Target, a DUF4288 domain-containing protein from Gammaproteobacteria: MLGLVKGNDQTIGFVYYCLLCGVINMDEVNRWAEKVIGENEVSDLPDYIFDLIDFKGEVTELRRLIGLFPSWECTKAQDRAVCGIAVKRGEKLSQDDVSFNEEQALEALKKHPEIEKLFRETFPFIDL

Starting binder, a 112-residue nanobody (VHH): EVQLVESGGGLVQAGGSLRLSCVASGITNPLGWRAWYRQPPGNERDWVATINPVKTGYADSVKGRFTVSRDNAKNTLYLQMNSLEPEDTATYYCWDLQDNIWGQGTLVTVSS

The predicted pose of the binder on its target:
């Protein structure tokens, strides 16, 4: 299943999680939407996907466009692994917010290949 | 039981300041991503700020006036609100993105 709607929202949940966490940017959300449209039948897609192609608004407007509060459940170790992706992409971790460093985030990513696999499958156009 | 409890709301004159707190308990990921949202009277909830290990983010309407921070030892999220305007009047909610849990909200009223 696509994971794009209420009751089955894992895919949009992961995309939204990555956006709010600064792992991806809005242009990459736009590119992701293009990928989804290219890979699926139009009739199988919720309407908001087509609006995401050129969406440039704030996160508040994005959530309203999606029409749900998408969620993606993960463990502490998996959350740290997602931070490892941000580090791999050249981001610095905020000293005010973390009890772990960039090396520990990268190590968590190594220990959780399912997170890197999910990211690469979701955003194949991002060179990780 | 996972719970988020907001506090610090109240009545304040325009130009004033308030500091909101969100205390979290029973959260499965204490380093998880948290956000502040607000619901103005008669409107939907709007994003205000997000804090995560990579960076903070703010809605354009609050940039430069609001600061989000976190005390991980106390499992508490803060929102420092300065230069308050009547348009900031809303119920403010804390949201834990990973557990998809909301607090009960704290009302902020800014009088002109």
């Amino acid at each position: 299943m696509l994971g794009l709607v209420k009751g089955n929202d894992q895919t949009i949940g992961f995309v939204y999680y990555c956006l709010l966490c600064g792992v991806i940017n809005m242009d990459e959300v736009n590119r992701w939407a293009e990928k989804v449209i290219g890979e699926n039948e139009v009739s199988d897609l919720p309407d908001y996907i087509f609006d995401l192609i050129d969406f440039k608004g704030e996160v508040t407007e994005l959530r309203r466009l999606i029409g749900l509060f998408p969620s993606w459940e993960c463990t502490k170790a998996q959350d740290r692994a997602v931070c490892g992706i941000a580090v791999k992409r050249g981001e610095k971790l905020s000293q005010d917010d973390v009890s772990f460093n960039e090396e520990q985030a990268l190590e968590a990513l190594k220990k959780h290949p399912e997170i890197e696999k999910l990211f690469r499958e979701t955003f194949p156009f991002i060179d990780l | 039981e996972v719970q988020l409890v907001e506090s610090g709301g109240g009545l304040v004159q325009a130009g004033g300041s308030l500091r909101l707190s969100c205390v979290a308990s029973g959260i499965t990921n204490p380093l998880g991503w948290r956000a502040w949202y607000r619901q103005p009277p008669g409107n939907e909830r709007d994003w205000v700020a997000t804090i995560n290990p990579v960076k903070t983010g703010y809605a354009d309407s609050v940039k430069g006036r609001f600061t989000v921070s976190r005390d991980n030892a106390k499992n508490t999220l803060y929102l420092q609100m300065n230069s308050l305007e009547p348009e900031d009047t809303a119920t403010y909610y804390c949201w834990d993105l990973q557990d998809n849990i909301w607090g009960q909200g704290t009302l902020v009223t800014v009088s002109s």

The site spans helices and loops. The binder's CDRs meet a hydrophobic patch at target Y17, L20 and C21, a charged stretch around K76 and D79, and a loop from E91 to F100. Its framework meets target Y16, F69 and the region from E58 to R64. Numbering is sequential along each chain and follows no antibody scheme.

All structures and outcomes here are computed, not measured in experiments. Each candidate is made from the current lead, initially the starting binder, and compared with it.

Do I51V and N52D compromise predicted binding? Yes, they do. Binder I51 rests against target D97, while N52 touches target C21 and hydrogen-bonds to the L20 backbone. Aspartate lacks asparagine's side-chain donor, which could cost that bond, but the candidate cannot be placed reliably and neither change is tested alone.

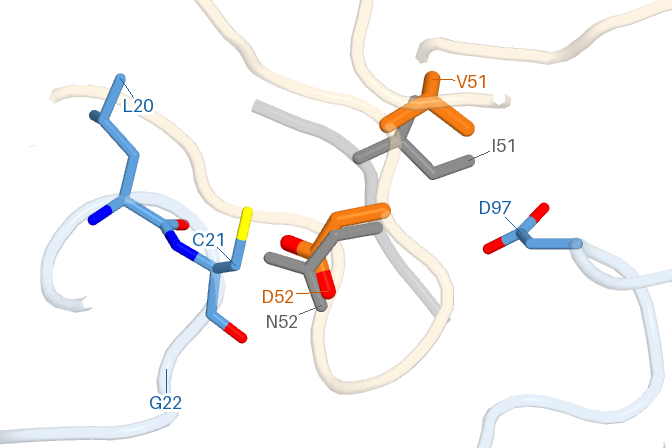
N52D and I51V near target L20, C21, G22 and D97, with old side chains gray, new ones orange and target residues blue. Only one of the repeated predictions is pictured each time, with dashes for its possible hydrogen bonds; only those that persist from model to model count as bonds in the text.

Is the candidate with P53V and Q98R predicted to bind more tightly than the current lead? No, less tightly. Binder P53 sits against target C83 and V98, and binder Q98 against target Y17 and C74. Valine frees the CDR2 backbone and arginine adds bulk and charge to CDR3, but without a dependable model of this complex the cause stays open.

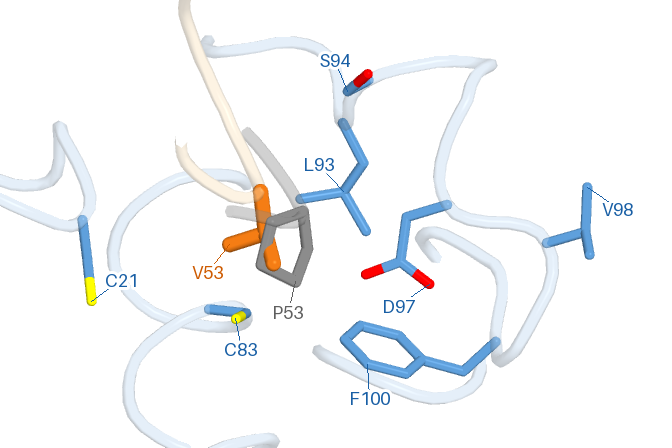
P53V among target C21, C83, S94 and V98.

Up, down or flat: predicted binding after W33L and K55Q? Up, and this becomes the current lead. In CDR1, W33 contacts target C21, whereas the smaller leucine reaches Y17, L20 and C21. In CDR2, K55 only grazes target G22, whereas glutamine lies against C21 and G22 and hydrogen-bonds to the L20 backbone. Both plausibly fit the hydrophobic patch better, so neither takes sole credit.

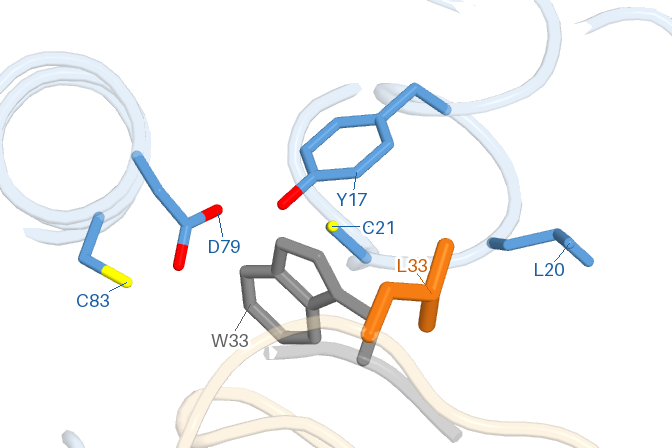
W33L beside target Y17, L20 and C21.

Could N52F give the binder a tighter hold on the target? Yes, the predicted hold is tighter, and the change is carried forward. In the current lead, N52 touches only target C21, while phenylalanine spreads across Y17, L20 and C21. Binder L33 gives up target Y17 and L20, but the ring probably covers this nonpolar surface well enough to compensate.

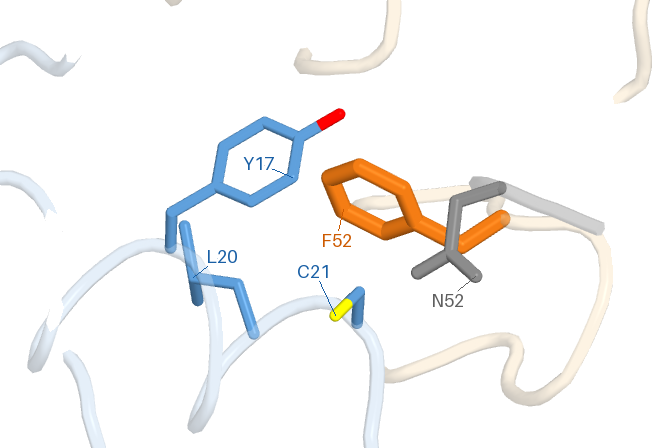
N52F with target Y17, L20 and C21.

Does P53K enhance predicted binding? No, it greatly diminishes it. Lysine keeps proline's contacts with target C83, V98 and S94 and adds a salt bridge to D79. However, the binder shifts, and its framework Y37 loses target Y16 and F69. The new charge pair seems to come at the expense of the wider fit.

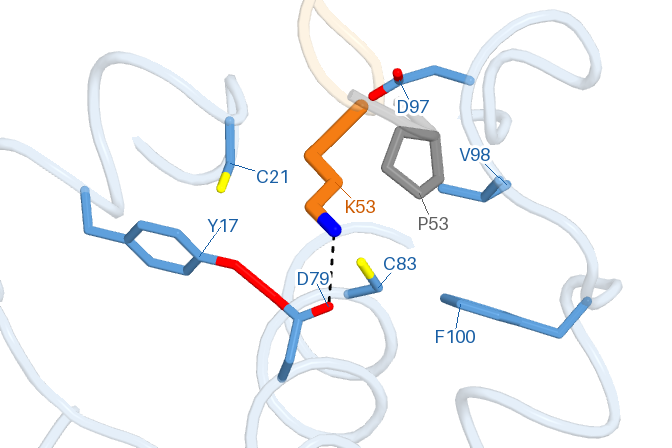
P53K amid target C21, D79, C83 and V98.

Does P30D compromise predicted binding? No, it is an improvement, and it joins the current lead. P30 in CDR1 has no consistent partner, whereas aspartate forms a salt bridge with target R80. Placing a complementary charge at an idle position likely explains the gain.

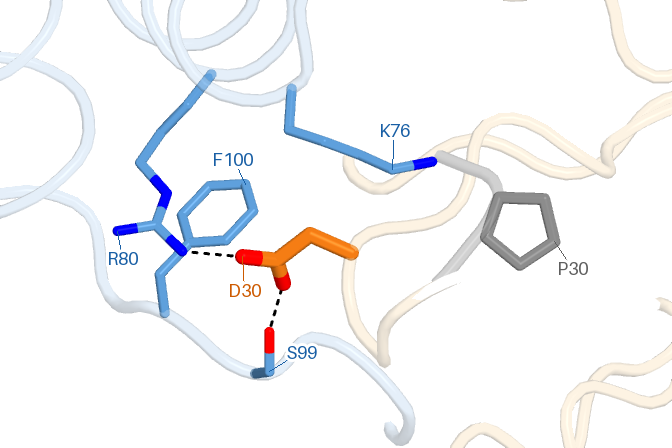
P30D near target K76, R80, S99 and F100, with the old binder overlaid on the new pose.

Is the candidate with I27W and T50S expected to bind more tightly? No, less tightly. Binder position 27 only brushes target K76 with either side chain. In CDR2, serine lacks threonine's methyl group and nearly loses touch with target L20, and a salt bridge from binder R34 to target D79 also disappears. Thinner packing may contribute, though the two changes are not separated.

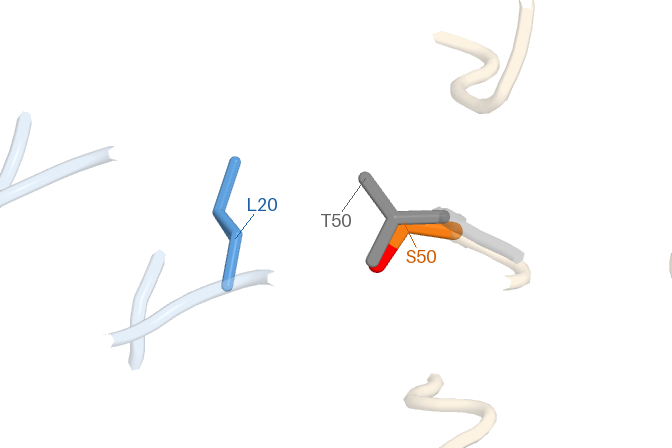
T50S next to target L20.

Up, down or flat: predicted binding after Q98E? Far down. Q98 in CDR3 lies against target C74 and D79 and shares a backbone hydrogen bond with C74. Glutamate retains these contacts, adding a hydrogen bond to target Y17 and a salt bridge to K76. It also puts negative charge beside target D79, a repulsion that apparently outweighs both additions.

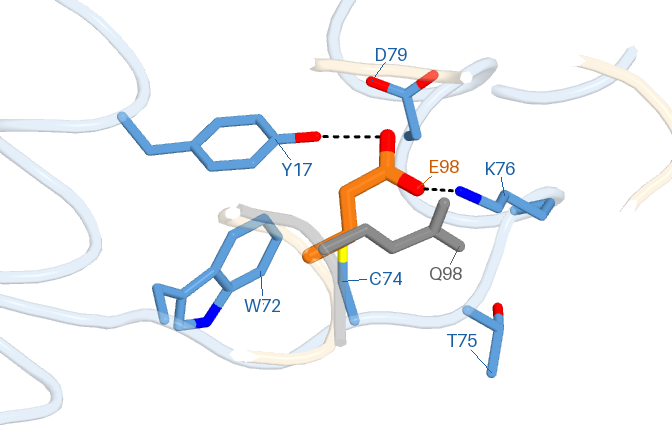
Q98E among target Y17, C74, K76 and D79.

Could N100R give the binder a tighter hold? No, the modelled hold is much looser. N100 in CDR3 hydrogen-bonds to target S71 and touches E73. Arginine still contacts target S71 and reaches D9 for a salt bridge, but leaves E73, while binder W95 loses target Y16. The long side chain may unsettle how CDR3 sits.

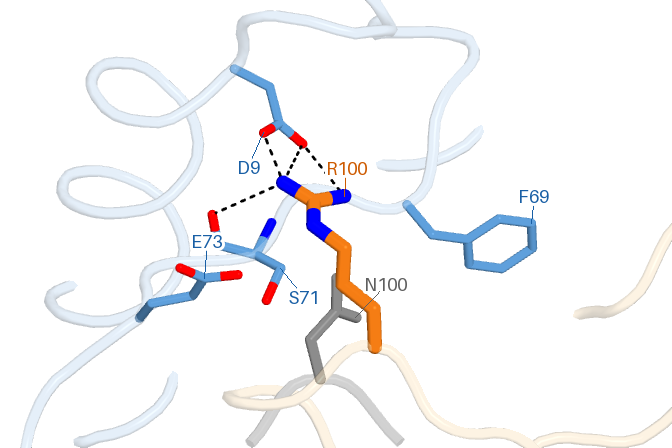
N100R with target D9, F69, S71 and E73.

Do N29E and N100Q enhance predicted binding? No, it is sharply diminished. Binder position 29 goes from having no regular partner to touching target K76, while Q100 keeps a hydrogen bond to target S71 but loses E73. Binder R34, R45 and T50 also lose contacts, suggesting a broad disturbance that cannot be assigned to either change alone.

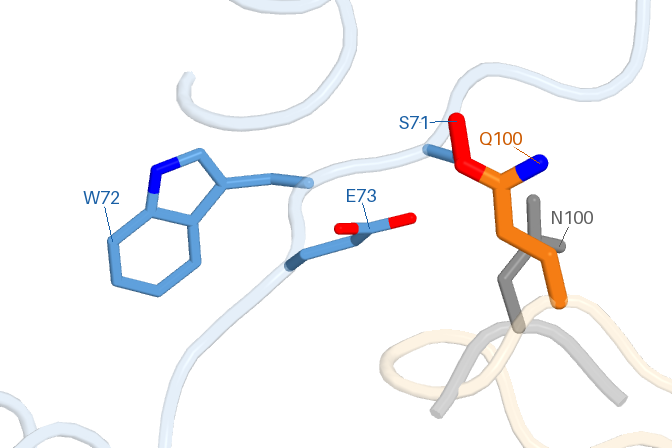
N100Q beside target S71, W72 and E73.

Does D99N compromise predicted binding? No, it roughly matches the current lead, which stays in place. Aspartate and asparagine both merely skim target E73, so the charge at this CDR3 position seems to matter little.

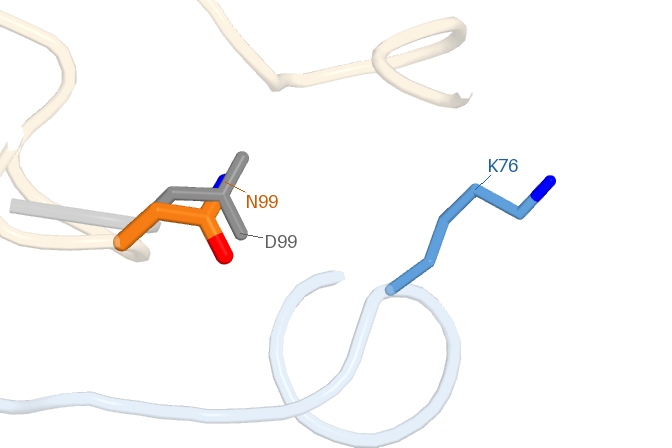
D99N shown with target K76.

Is the G32Q candidate predicted to bind more tightly? No, about as tightly, and it is not kept. G32 in CDR1 makes no lasting contact, and glutamine just reaches target K76. Elsewhere, gains and losses may cancel: binder Q98 gains a hydrogen bond to target Y17, for example, while binder N100 loses its bond to S71.

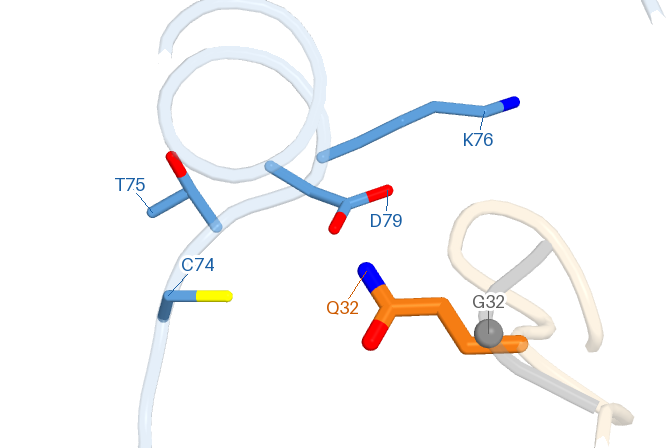
G32Q near target C74, T75, K76 and D79.

Up, down or flat: predicted binding after G32L? Down. Unlike glycine, leucine presses against target D79, while binder W95 and N100 lose packing contacts. Glutamine causes those losses too and is tolerated, so the likelier problem is a nonpolar group crowding the target's carboxylate.

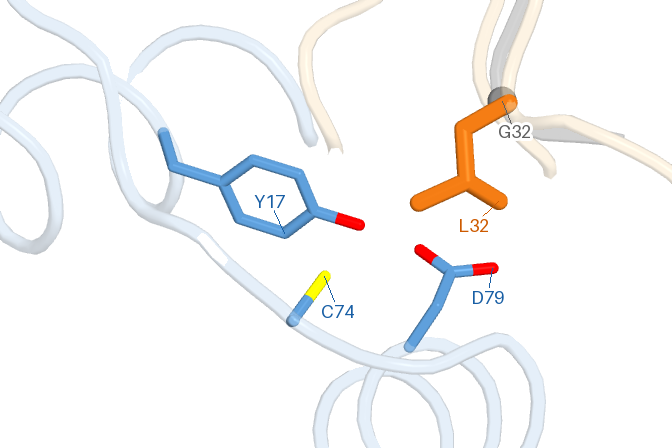
G32L near target Y17, C74 and D79.

Could F52P and D99E give the binder a tighter hold? No, a far looser one is predicted. Proline retains only target C21 from phenylalanine's three partners, and binder Q55 loses its hydrogen bonds to the target's L19 and L20 backbone. Binder position 99 loses its faint contact with target E73. Disruption of CDR2 is a plausible cause, although it is not isolated.

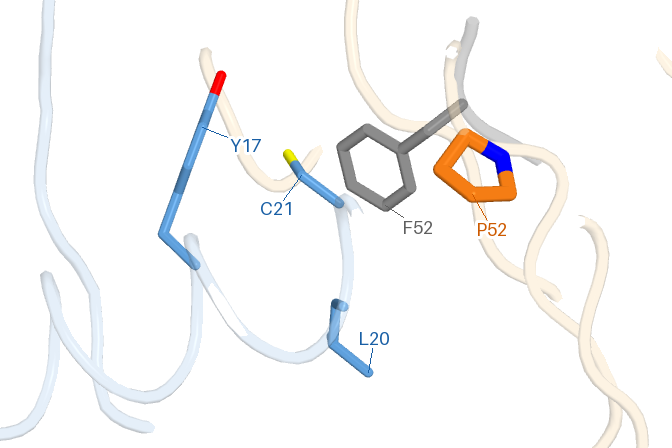
F52P facing target Y17, L20 and C21.

Do F52L and D99N enhance predicted binding? No, it is greatly diminished. Leucine keeps target L20 and C21 but misses Y17, and binder N99 has no stable contact. Because D99N alone is about neutral, the evidence points to F52L. Hydrophobicity alone seems insufficient here, and the ring's size and flat shape probably matter.

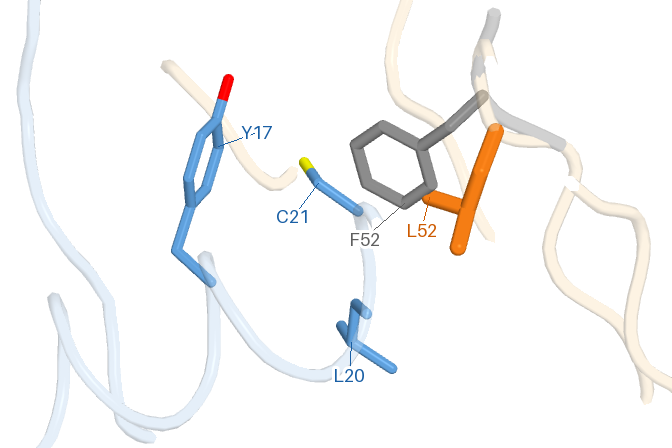
F52L alongside target Y17, L20 and C21.

Does Q55P compromise predicted binding? Yes, severely. Glutamine hydrogen-bonds to the backbone of target L19 and L20 and touches C21 and G22, whereas proline only grazes K92. Binder F52 also leaves target Y17 and L20. Proline restricts the backbone and has no amide hydrogen, so it may distort CDR2 as well as remove contacts.

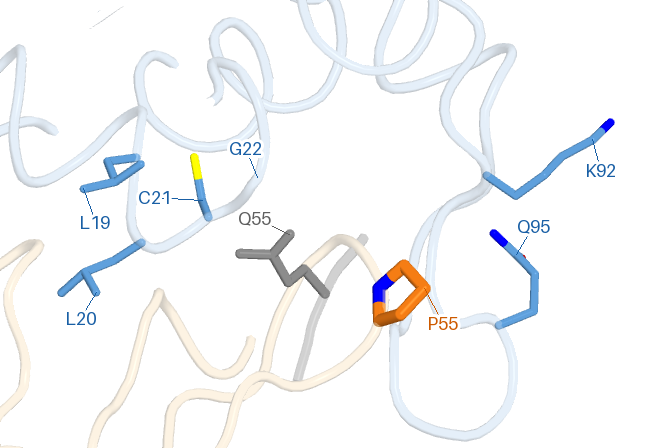
Q55P with target L19, L20, C21, G22 and K92.

Is the candidate with L97Y and Q98E expected to bind more tightly? No, far less tightly. Tyrosine preserves leucine's contact with target Y17 and adds a hydrogen bond to D79. Binder E98 again brings like charge close to target D79, and here the backbone bond to C74 is lost. The result resembles Q98E alone, leaving tyrosine's own effect unknown.

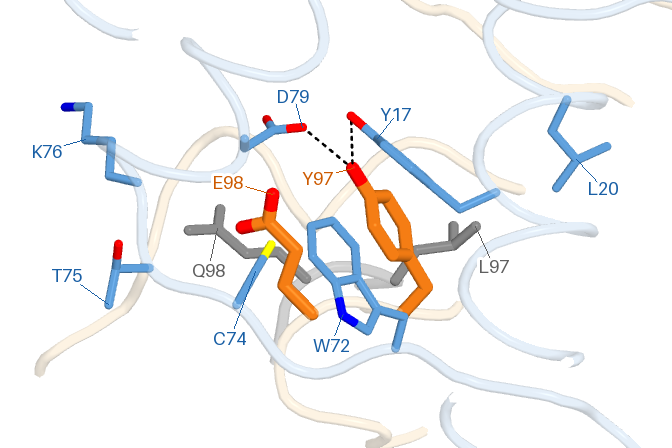
L97Y and Q98E among target Y17, C74, K76 and D79.

Up, down or flat: predicted binding after P53N and Q55K? Up, making this the current lead. N53 gives up target C83, keeps V98 and the backbone bonds to S94 and Q95, and adds a hydrogen bond with S94. K55, the starting residue restored, drops the bonds to target L19 and L20 and bonds to S94 through its backbone. Binder F52 leaves target Y17 and L20 for D79 and C83. CDR2 may be settling closer to the target loop, but neither change can be credited alone.

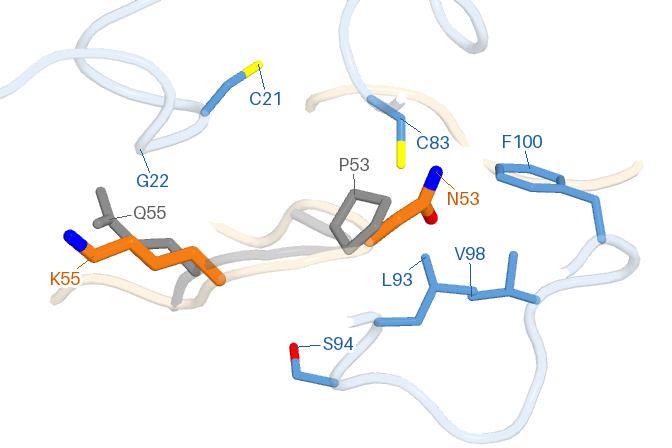
P53N and Q55K near target G22, C83, S94 and V98.

That candidate is the best overall. It differs from the start by P30D, W33L, N52F and P53N, and is predicted to bind far better, with a confidently modelled interface.

Its sequence: EVQLVESGGGLVQAGGSLRLSCVASGITNDLGLRAWYRQPPGNERDWVATIFNVKTGYADSVKGRFTVSRDNAKNTLYLQMNSLEPEDTATYYCWDLQDNIWGQGTLVTVSS

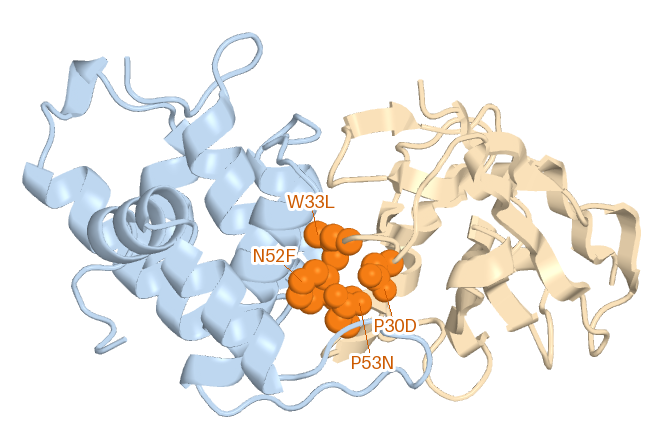
The whole final complex, with the target pale blue, the binder pale orange and side chains that differ from the start as orange spheres.

For this target, the predictions favor nonpolar cover around its Y17, L20 and C21. Binder L33 and T50 provide this in the best design, although each is tested only alongside another change. The evidence is firmer for an aromatic ring at binder position 52, and for aspartate at position 30, facing target R80. In CDR2, binder N53, V54 and K55 use their backbones to hydrogen-bond with the target loop around S94. In CDR3, the favored side chains are neutral amides, Q98 beside target C74 and D79 and the short N100 beside target S71.

The rest of the modelled interface is largely untested. Binder Y37, W95 and W102 supply aromatic contacts around target Y16 and F69, and acidic binder E44 and D46 pair with target R63 and R64.

On the binder, the predictions disfavor glutamate at 98, leucine at 32 or 52, lysine at 53, proline at 55 and arginine at 100, while tolerating glutamine at 32 and asparagine at 99. They favor a new salt bridge where it preserves the surrounding fit and brings no like charges together.